Minibinder design against UPF0235 protein DCQ77_11960

The target is UPF0235 protein DCQ77_11960 from Betaproteobacteria.

Target sequence: MQFEPEQARILLYVQPGASSSEIVGLHDGALKLRVAAAAVDGKANTMVCHLIADAFALPRRCVKITVGAKSRRKTIIITPLDGEAAQKLEEMGKRYDKSS

Starting binder: QSFQEVFRELMELLREALEEIRKYKGEEKRKAVNRAMKALRSEMYELLKEYGYDPREALQLFNIFMQLFYFRVGSYLNQ

The two are predicted to dock like this:
Amino acid sequence: MQFEPEQARILLYVQPGASSSEIVGLHDGALKLRVAAAAVDGKANTMVCHLIADAFALPRRCVKITVGAKSRRKTIIITPLDGEAAQKLEEMGKRYDKSS
Amino acid sequence: QSFQEVFRELMELLREALEEIRKYKGEEKRKAVNRAMKALRSEMYELLKEYGYDPREALQLFNIFMQLFYFRVGSYLNQ
């Protein structure tokens, strides 16, 4: 397998103000969600990330909104697990190289 | 059938593909990834056809789950 990027990008269409939060289908090229929070604050975005993470059996910290924080049309990114993040931080701390 | 049921079945196919890969190490794991990828593509396509999704809708779900597959495999293979 020759895949180097380990991120997933998913387009979402989010309907806020529902009675419950759930993935309900597809909408115009996006995965359609209903969320039980108001559209105009950060609570809807938190519910979106939690819903997606739970539905895909991923740690919640792996899921972040990158585009459309104030829009019904959002883009999420699913990033690598903690091990890769920790390794990246260590590599940033070694400015010379890791020959040692 | 409801979208939730289709979504659950797609997640089962994904989990099964990843479990098949876990059985192998080294060179055999790379071969297992290729086999699992092809099987997953075929199985998802047949599943979405059985549920009656039109080709455009099927492609959208297909692309989402293939991205999840590559995400999981990429995290695993970089070890």
């Amino acid at each position: 397998m020759q895949f180097e990027p380990e991120q997933a990008r998913i387009l979402l269409y989010v309907q806020p103000g529902a009675s419950s939060s759930e993935i309900v289908g597809l909408h115009d090229g996006a995965l359609k969600l209903r969320v039980a929070a108001a559209a105009v604050d950060g609570k809807a975005n938190t519910m979106v990330c939690h819903l997606i993470a739970d539905a895909f059996a991923l740690p919640r910290r792996c899921v972040k909104i990158t585009v459309g924080a104030k829009s019904r049309r959002k883009t999420i990114i699913i990033t690598p697990l903690d091990g890769e993040a920790a390794q990246k931080l260590e590599e940033m701390g070694k400015r010379y190289d890791k020959s040692s | 059938q409801s979208f939730q049921e289709v979504f659950r079945e797609l997640m089962e196919l994904l989990r099964e593909a990843l479990e098949e890969i876990r059985k192998y190490k080294g060179e055999e794991k790379r071969k297992a990834v290729n086999r699992a990828m092809k099987a997953l593509r075929s199985e998802m396509y047949e599943l979405l056809k059985e549920y009656g999704y039109d080709p455009r809708e099927a492609l959208q779900l297909f692309n989402i789950f293939m991205q999840l597959f590559y995400f999981r495999v990429g995290s695993y293979l970089n070890q």

All structures and binding effects described here were computed, and none was measured experimentally.

Trial 1. Q60→R + L68→A + N78→D had a strongly negative predicted effect against the starting design, which remained the reference. On binder helix 3, Q60 had rested against target G29, L68 against target F56, and N78 had grazed target E6. The variant could not be placed reliably. Alanine probably left F56 poorly covered, though the new charges may also have mattered.

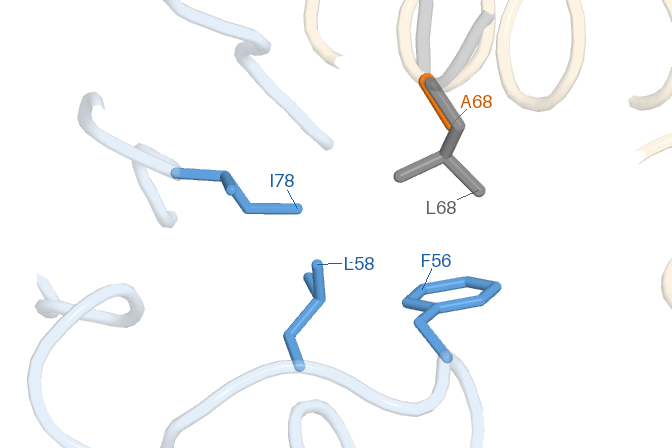
L68→A on the earlier pose near target F56, L58 and I78, with the old side chain gray, the new one orange and target residues blue. Here and below, any dashes link polar atoms that lie close in one sampled model; the text counts only contacts that most of the models share.

Trial 2. For V33→S + L61→V, the predicted effect was neutral, and the reference stood. Binder position 33, on helix 2, had no stable target contact either way. Valine at 61 still met target L26, suggesting that a smaller hydrophobic side chain can serve there.

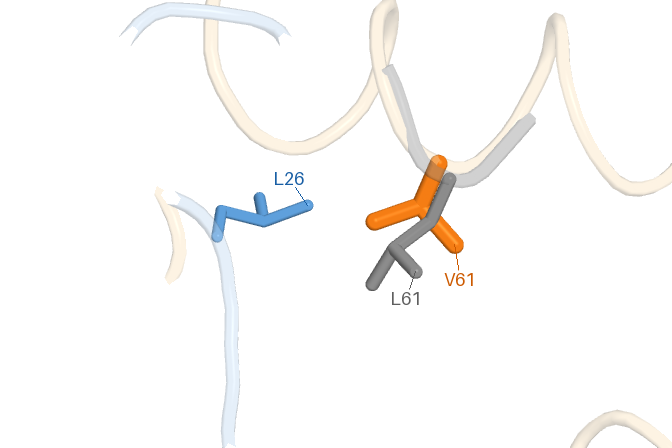
L61→V beside target L26.

Trial 3. F7→W + V33→I + L68→R + N78→K was rejected for a large negative predicted effect. No dependable binding arrangement emerged. Binder F7, on helix 1, had lain against target I23, A55 and F56, with binder L68 also on F56. A larger ring and a positive charge could each disturb this nonpolar patch.

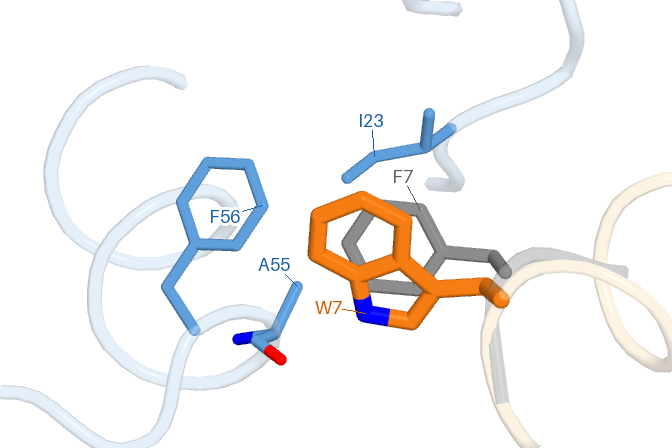
F7→W on the earlier pose, with target I23, A55 and F56.

Trial 4. With L61→K + L68→V + Y70→L + F71→L, the predicted effect was strongly negative, and the set was dropped. Binder L61, L68 and Y70 had covered target L26, F56 and F3, respectively, while binder F71 spanned target E6, L58 and I78 through P80. The variant's position was uncertain. Adding a charge beside L26 while shrinking its neighbours along helix 3 may have cost too much hydrophobic contact.

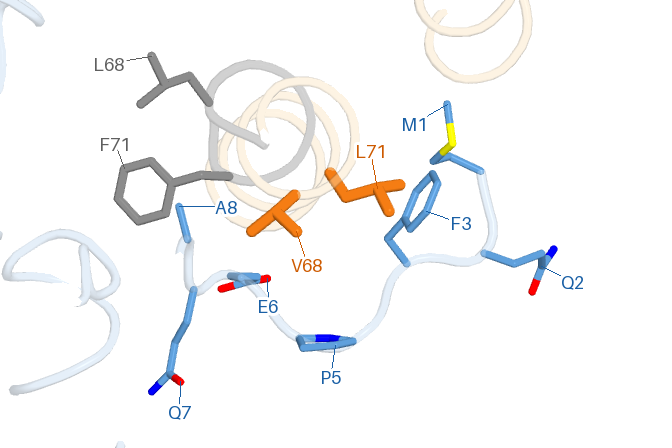
F71→L + L68→V on the earlier pose, with target M1 through A8.

Trial 5. F3→L + F7→I + F65→Y + L77→F also gave a sharply negative predicted effect and was discarded. Binder F3 had lain over target strand residues I23, V24, G25 and L31, and binder F7 and F65 both met target F56. Removing both rings from helix 1 plausibly loosened the fit, but no trustworthy complex was available to check this.

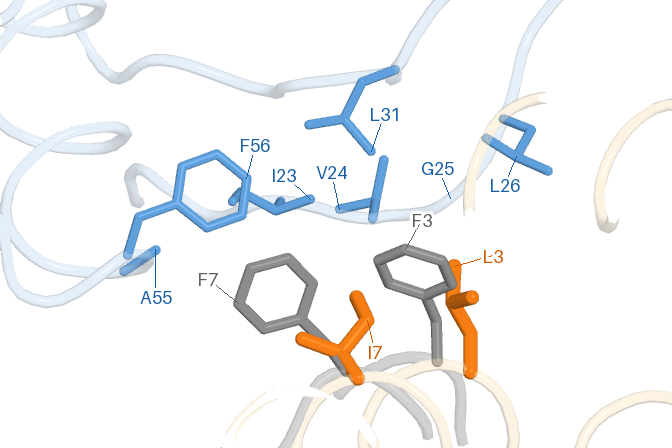
F3→L + F7→I on the earlier pose, with target I23 through L26, L31, A55 and F56.

Trial 6. F3→V + E57→K + Y70→F + V73→L left the reference in place, its predicted effect being heavily negative. The model found no convincing placement. Valine probably could not span the strand surface that binder F3 had covered. The set also reversed a charge beside target L26 and removed a hydroxyl near target F3, so the cause was not isolated.

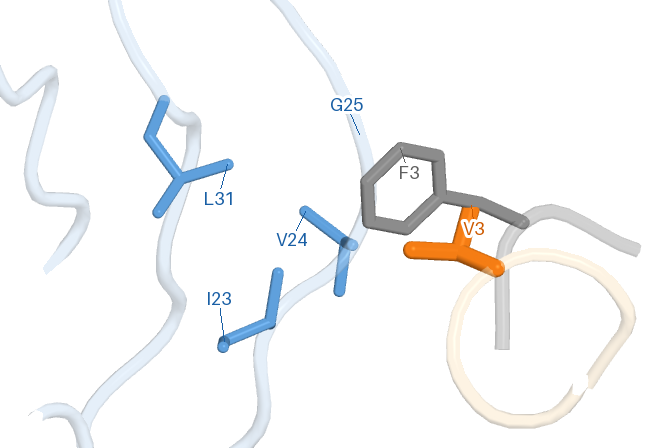
F3→V with target I23, V24, G25 and L31.

Trial 7. The predicted effect of N34→F + L61→I was negative, and neither change was kept. Binder position 34 stayed off the interface, isoleucine at 61 still met target L26, and binder Q4 gained a hydrogen bond to target E22. These contacts did not explain the decline.

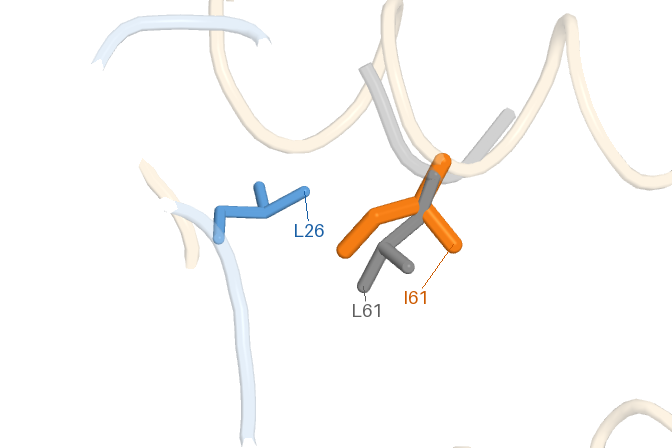
L61→I beside target L26.

Trial 8. K29→R + Y76→L had a positive predicted effect and became the reference. Neither old side chain had a stable target contact; afterwards R29 still had none, and L76 only brushed target E90. However, the binder shifted. Its R22 formed a salt bridge with E90, and its R72 exchanged hydrogen bonds to the backbone of target F56 and A57 for contact with target L89. The gain may have come from engaging the target helix bearing L89 and E90.

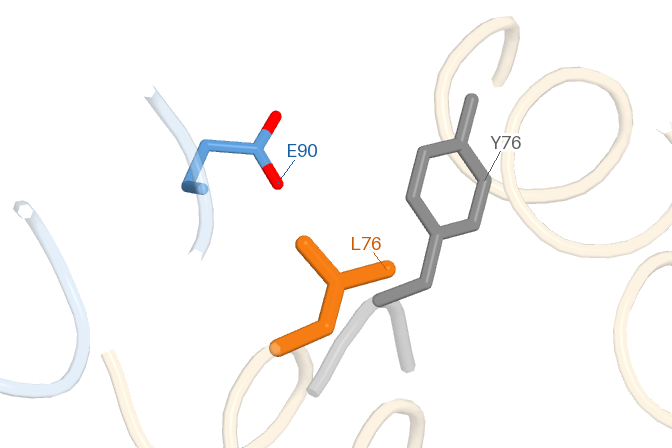
Y76→L near target E90.

Trial 9. F7→Y + F71→S produced a large negative predicted effect and was not retained. The variant lacked a reliable placement. Tyrosine added a hydroxyl at the nonpolar patch of target I23, A55 and F56, while serine removed the ring that had covered target L58, I78, T79 and P80. Both sites probably suited hydrophobic side chains better.

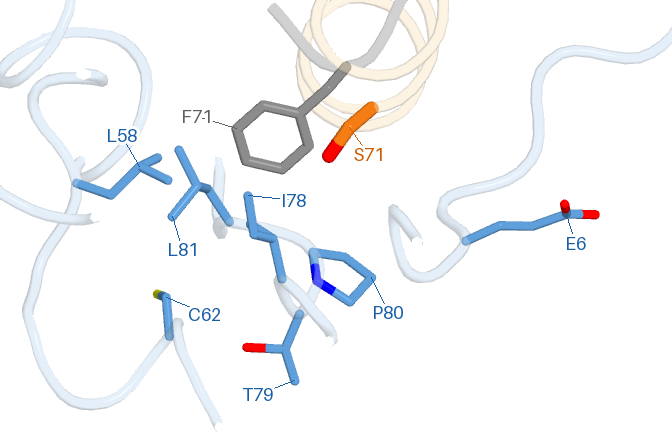
F71→S with target E6, L58, C62 and I78 through L81.

Trial 10. R15→F + E57→M + Q60→L + R72→I was set aside after a strongly negative predicted effect. Hydrophobic residues replaced polar ones that had met target L26, G29 and L89 or, for binder R15, skimmed target Y96 and D97. The complex could not be modelled with confidence, so the old contacts offered no clear cause.

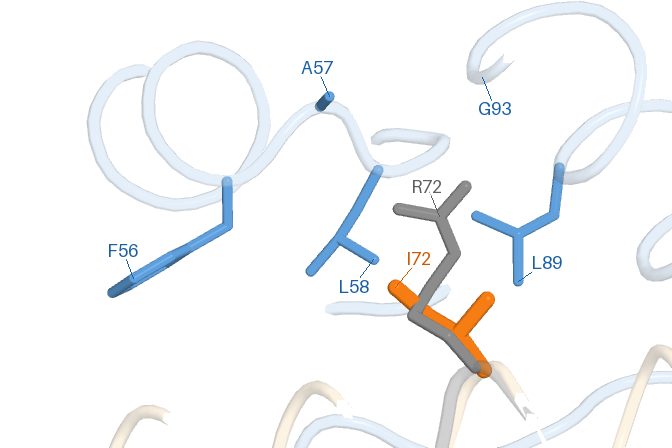
R72→I on the earlier pose, with target F56, A57, L58, L89 and G93.

Trial 11. For F7→Y + V33→Y + G74→T, the predicted effect was negative by a wide margin, and the reference held. Binder Y7 hydrogen-bonded to the backbone of target A55 but gave up the snug fit against I23, A55 and F56. Binder Y33 and T74 gained contact with target F3. Meanwhile, binder I64 left target F56, binder R72 left target L89, and the salt bridge to target E90 broke. The new contacts apparently did not repay these losses.

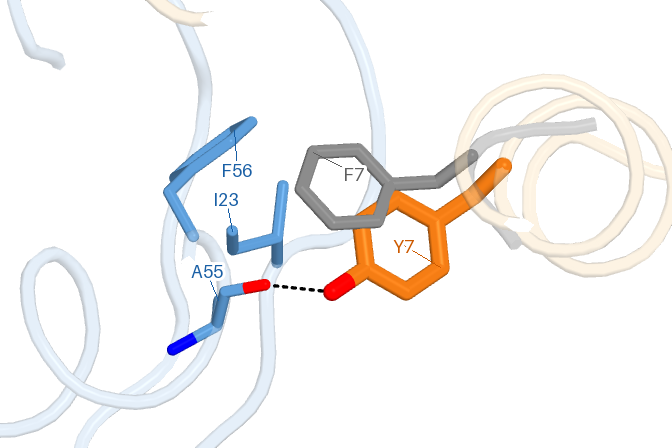
F7→Y with target I23, A55 and F56.

Trial 12. I64→W + F65→L + S75→M was strongly negative in its predicted effect and went no further. Binder I64 had sat against target I10 and F56, F65 against F56, and S75 lightly against target L89. No credible arrangement was found. Tryptophan may have been too bulky at 64, although its companions could share the blame.

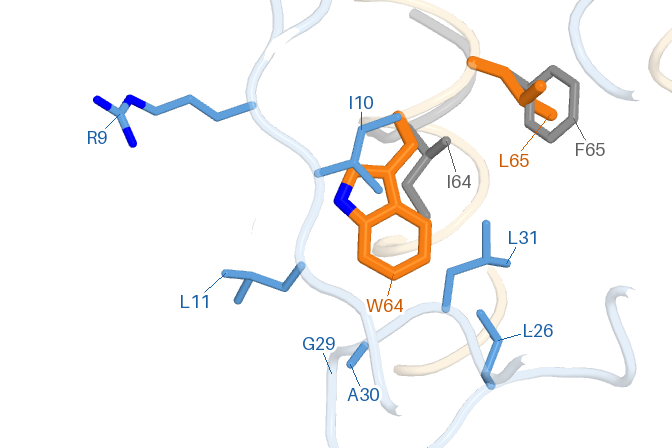
I64→W + F65→L with target R9 through L11, L26 and G29 through L31.

Trial 13. A large negative predicted effect ruled out F7→D + Q60→L + L77→F. The binder's placement became uncertain. Aspartate put a charge where a ring had covered target I23, A55 and F56, and burying a charge is usually costly. That seemed a likelier cause than the changes beside target G29 or near target M1 and F3.

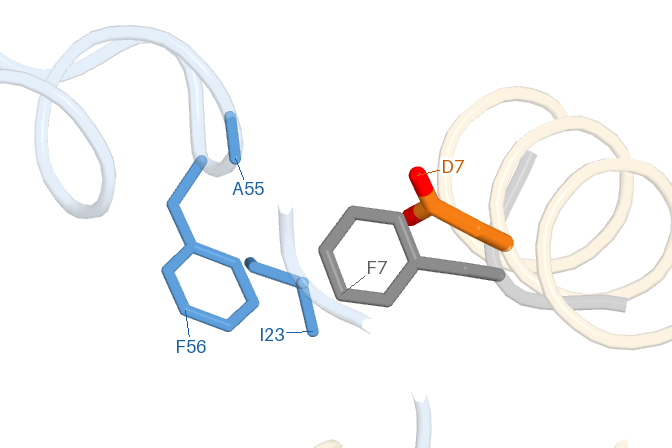
F7→D on the earlier pose, with target I23, A55 and F56.

Trial 14. F7→Y + R15→K + R72→I had a strongly negative predicted effect and was dropped. Binder K15 met target Y96, and binder I72 kept contact with target L89. Binder Y7 touched target A55 and again bonded to its backbone, but lost I23 and F56. Binder I64 lost target I10 and F56, and the salt bridge to target E90 disappeared. The resemblance to trial 11 suggested that the hydroxyl drew the ring out of position.

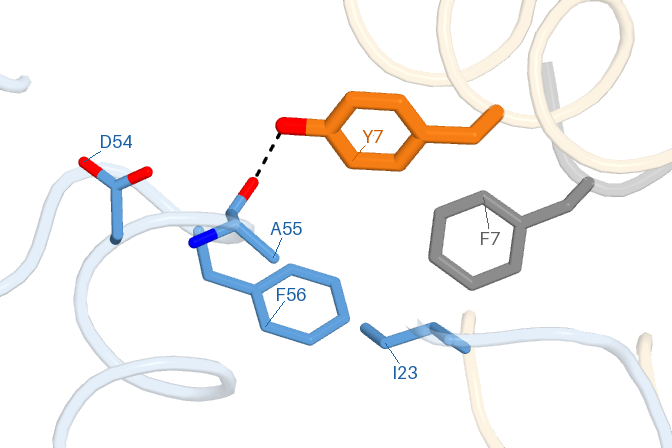
F7→Y with target I23, D54, A55 and F56.

Trial 15. R72→K + S75→A was neutral in predicted effect, so the reference was unchanged. Binder K72 kept contact with target L89 and added hydrogen bonds to the backbone of target F56 and A57, while binder A75 grazed target P5, A86 and L89. Binder I64 and F65 both lost target F56, which may have offset the gain.

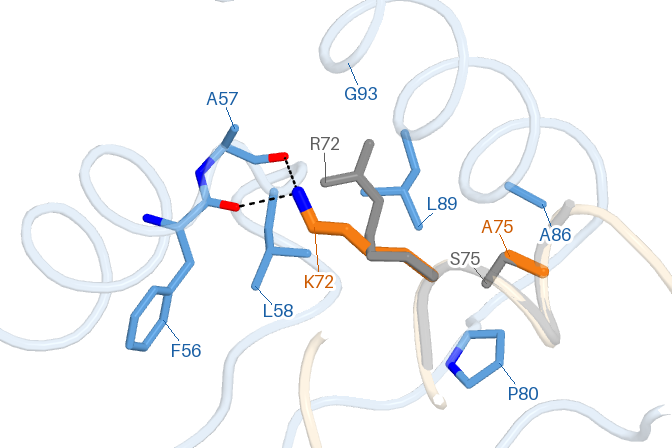
R72→K + S75→A with target F56 through L58, P80, A86, L89 and G93.

Trial 16. The predicted effect of E28→A + Q60→T + R72→K was positive, making this the reference. Binder position 28 stayed off the interface, and T60 met target G29 as glutamine had. Binder K72 traded target L89 for hydrogen bonds to the backbone of target F56 and A57, where carbonyls at a helix end can suit an amino group. Binder R22 lost its salt bridge, and binder F65 left target F56. Since lysine had brought no net gain in trial 15, it could not be credited alone.

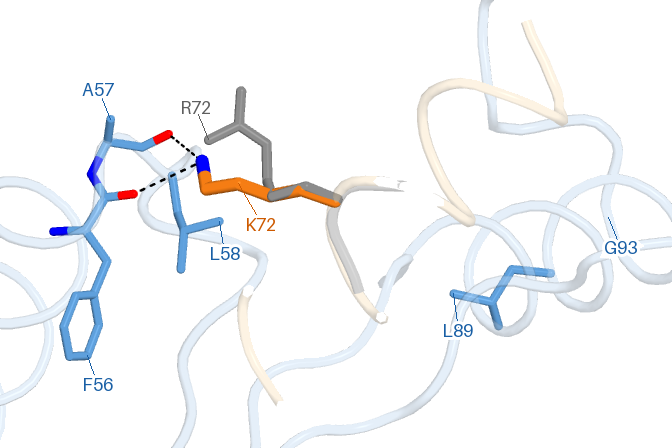
R72→K with target F56, A57, L58, L89 and G93.

Trial 17. L68→I + Y70→Q + F71→L + S75→A gave a positive predicted effect and was adopted as the reference. On binder helix 3, I68 kept target F56, and Q70 met target F3 where tyrosine had lately only skimmed target E6. L71 retained just target I78 from the ring's broad footprint, while A75 settled against target L81 and A86. Binder R22, F65 and K72 regained contact with target E90, F56 and L89, respectively. Smaller side chains may have let the helix sit closer. F71→L had also appeared in trial 4, so its companions evidently mattered.

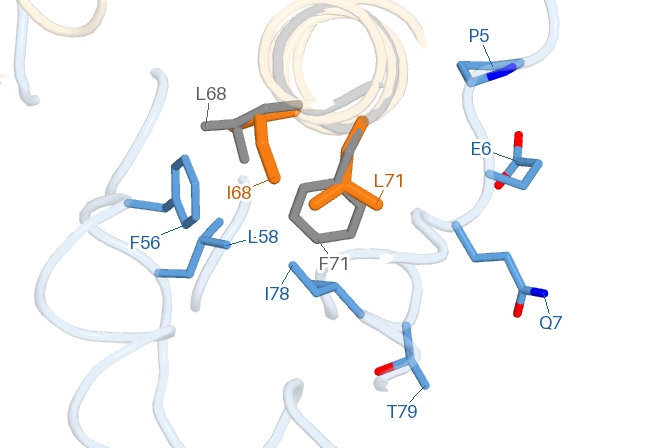
F71→L + L68→I, with the old binder laid onto the new pose beside target P5 through Q7, F56, L58, I78 and T79.

Trial 18. F3→I + L76→H had a negative predicted effect and was not kept. Binder I3 still met target I23, V24 and G25 but fell short of L31, which binder I64 also lost and binder F7 picked up. Binder H76 hydrogen-bonded to target E90 but gave up L89, and binder R22 left E90. The hydrogen bond probably did not make up for the lost nonpolar contact.

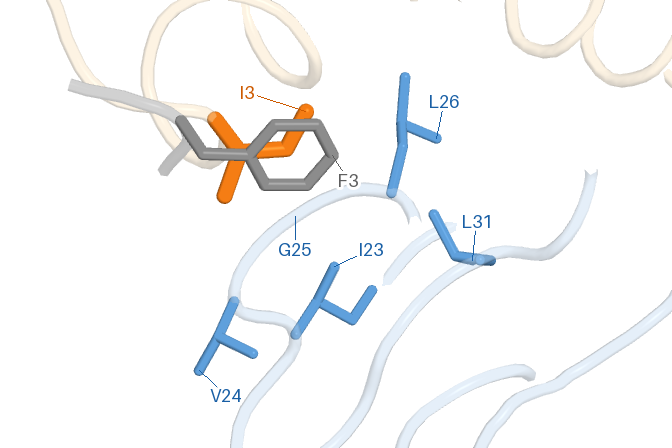
F3→I with target I23 through L26 and L31.

The best design was the reference from trial 17, carrying E28→A + K29→R + Q60→T + L68→I + Y70→Q + F71→L + R72→K + S75→A + Y76→L. Its predicted binding was far better than the starting design's, and its interface was modelled with confidence.

Final binder: QSFQEVFRELMELLREALEEIRKYKGEARRKAVNRAMKALRSEMYELLKEYGYDPREALTLFNIFMQIFQLKVGALLNQ

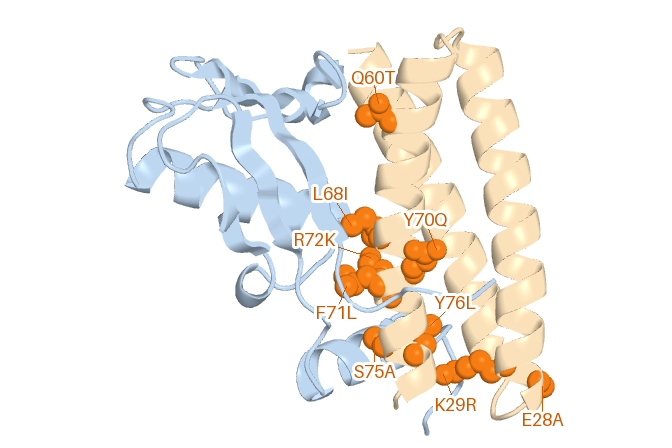
The final complex, with the target pale blue, the binder pale orange and side chains that differ from the start as orange spheres.

The predictions favored hydrophobic cover of target F56 and the neighbouring strands. Binder F3 lay over target I23 through G25 and L31, and binder F7 bridged target I23, A55 and F56. Every set that replaced either phenylalanine fared worse. Binder M11, I64, F65 and I68 completed the cover of F56, with leucine also serving at 68. Binder position 61 accepted leucine or valine against target L26.

Further along helix 3, the predictions favored compact nonpolar residues: L71 on target I78, A75 on target L81 and A86, and L76 on target L89 and E90. Polar side chains suited the edges. Binder Q4, Q67, K72 and R22 bonded to the backbone of target I23, R9, F56 and L89, respectively, and binder R29 formed a salt bridge with target E90 in the final model.

The predictions argued against polar or charged groups at binder position 7, alanine, valine or arginine at 68, tryptophan at 64, serine at 71, and trading nonpolar contact for a hydrogen bond. Because every trial combined changes, these preferences remain inferences about individual positions.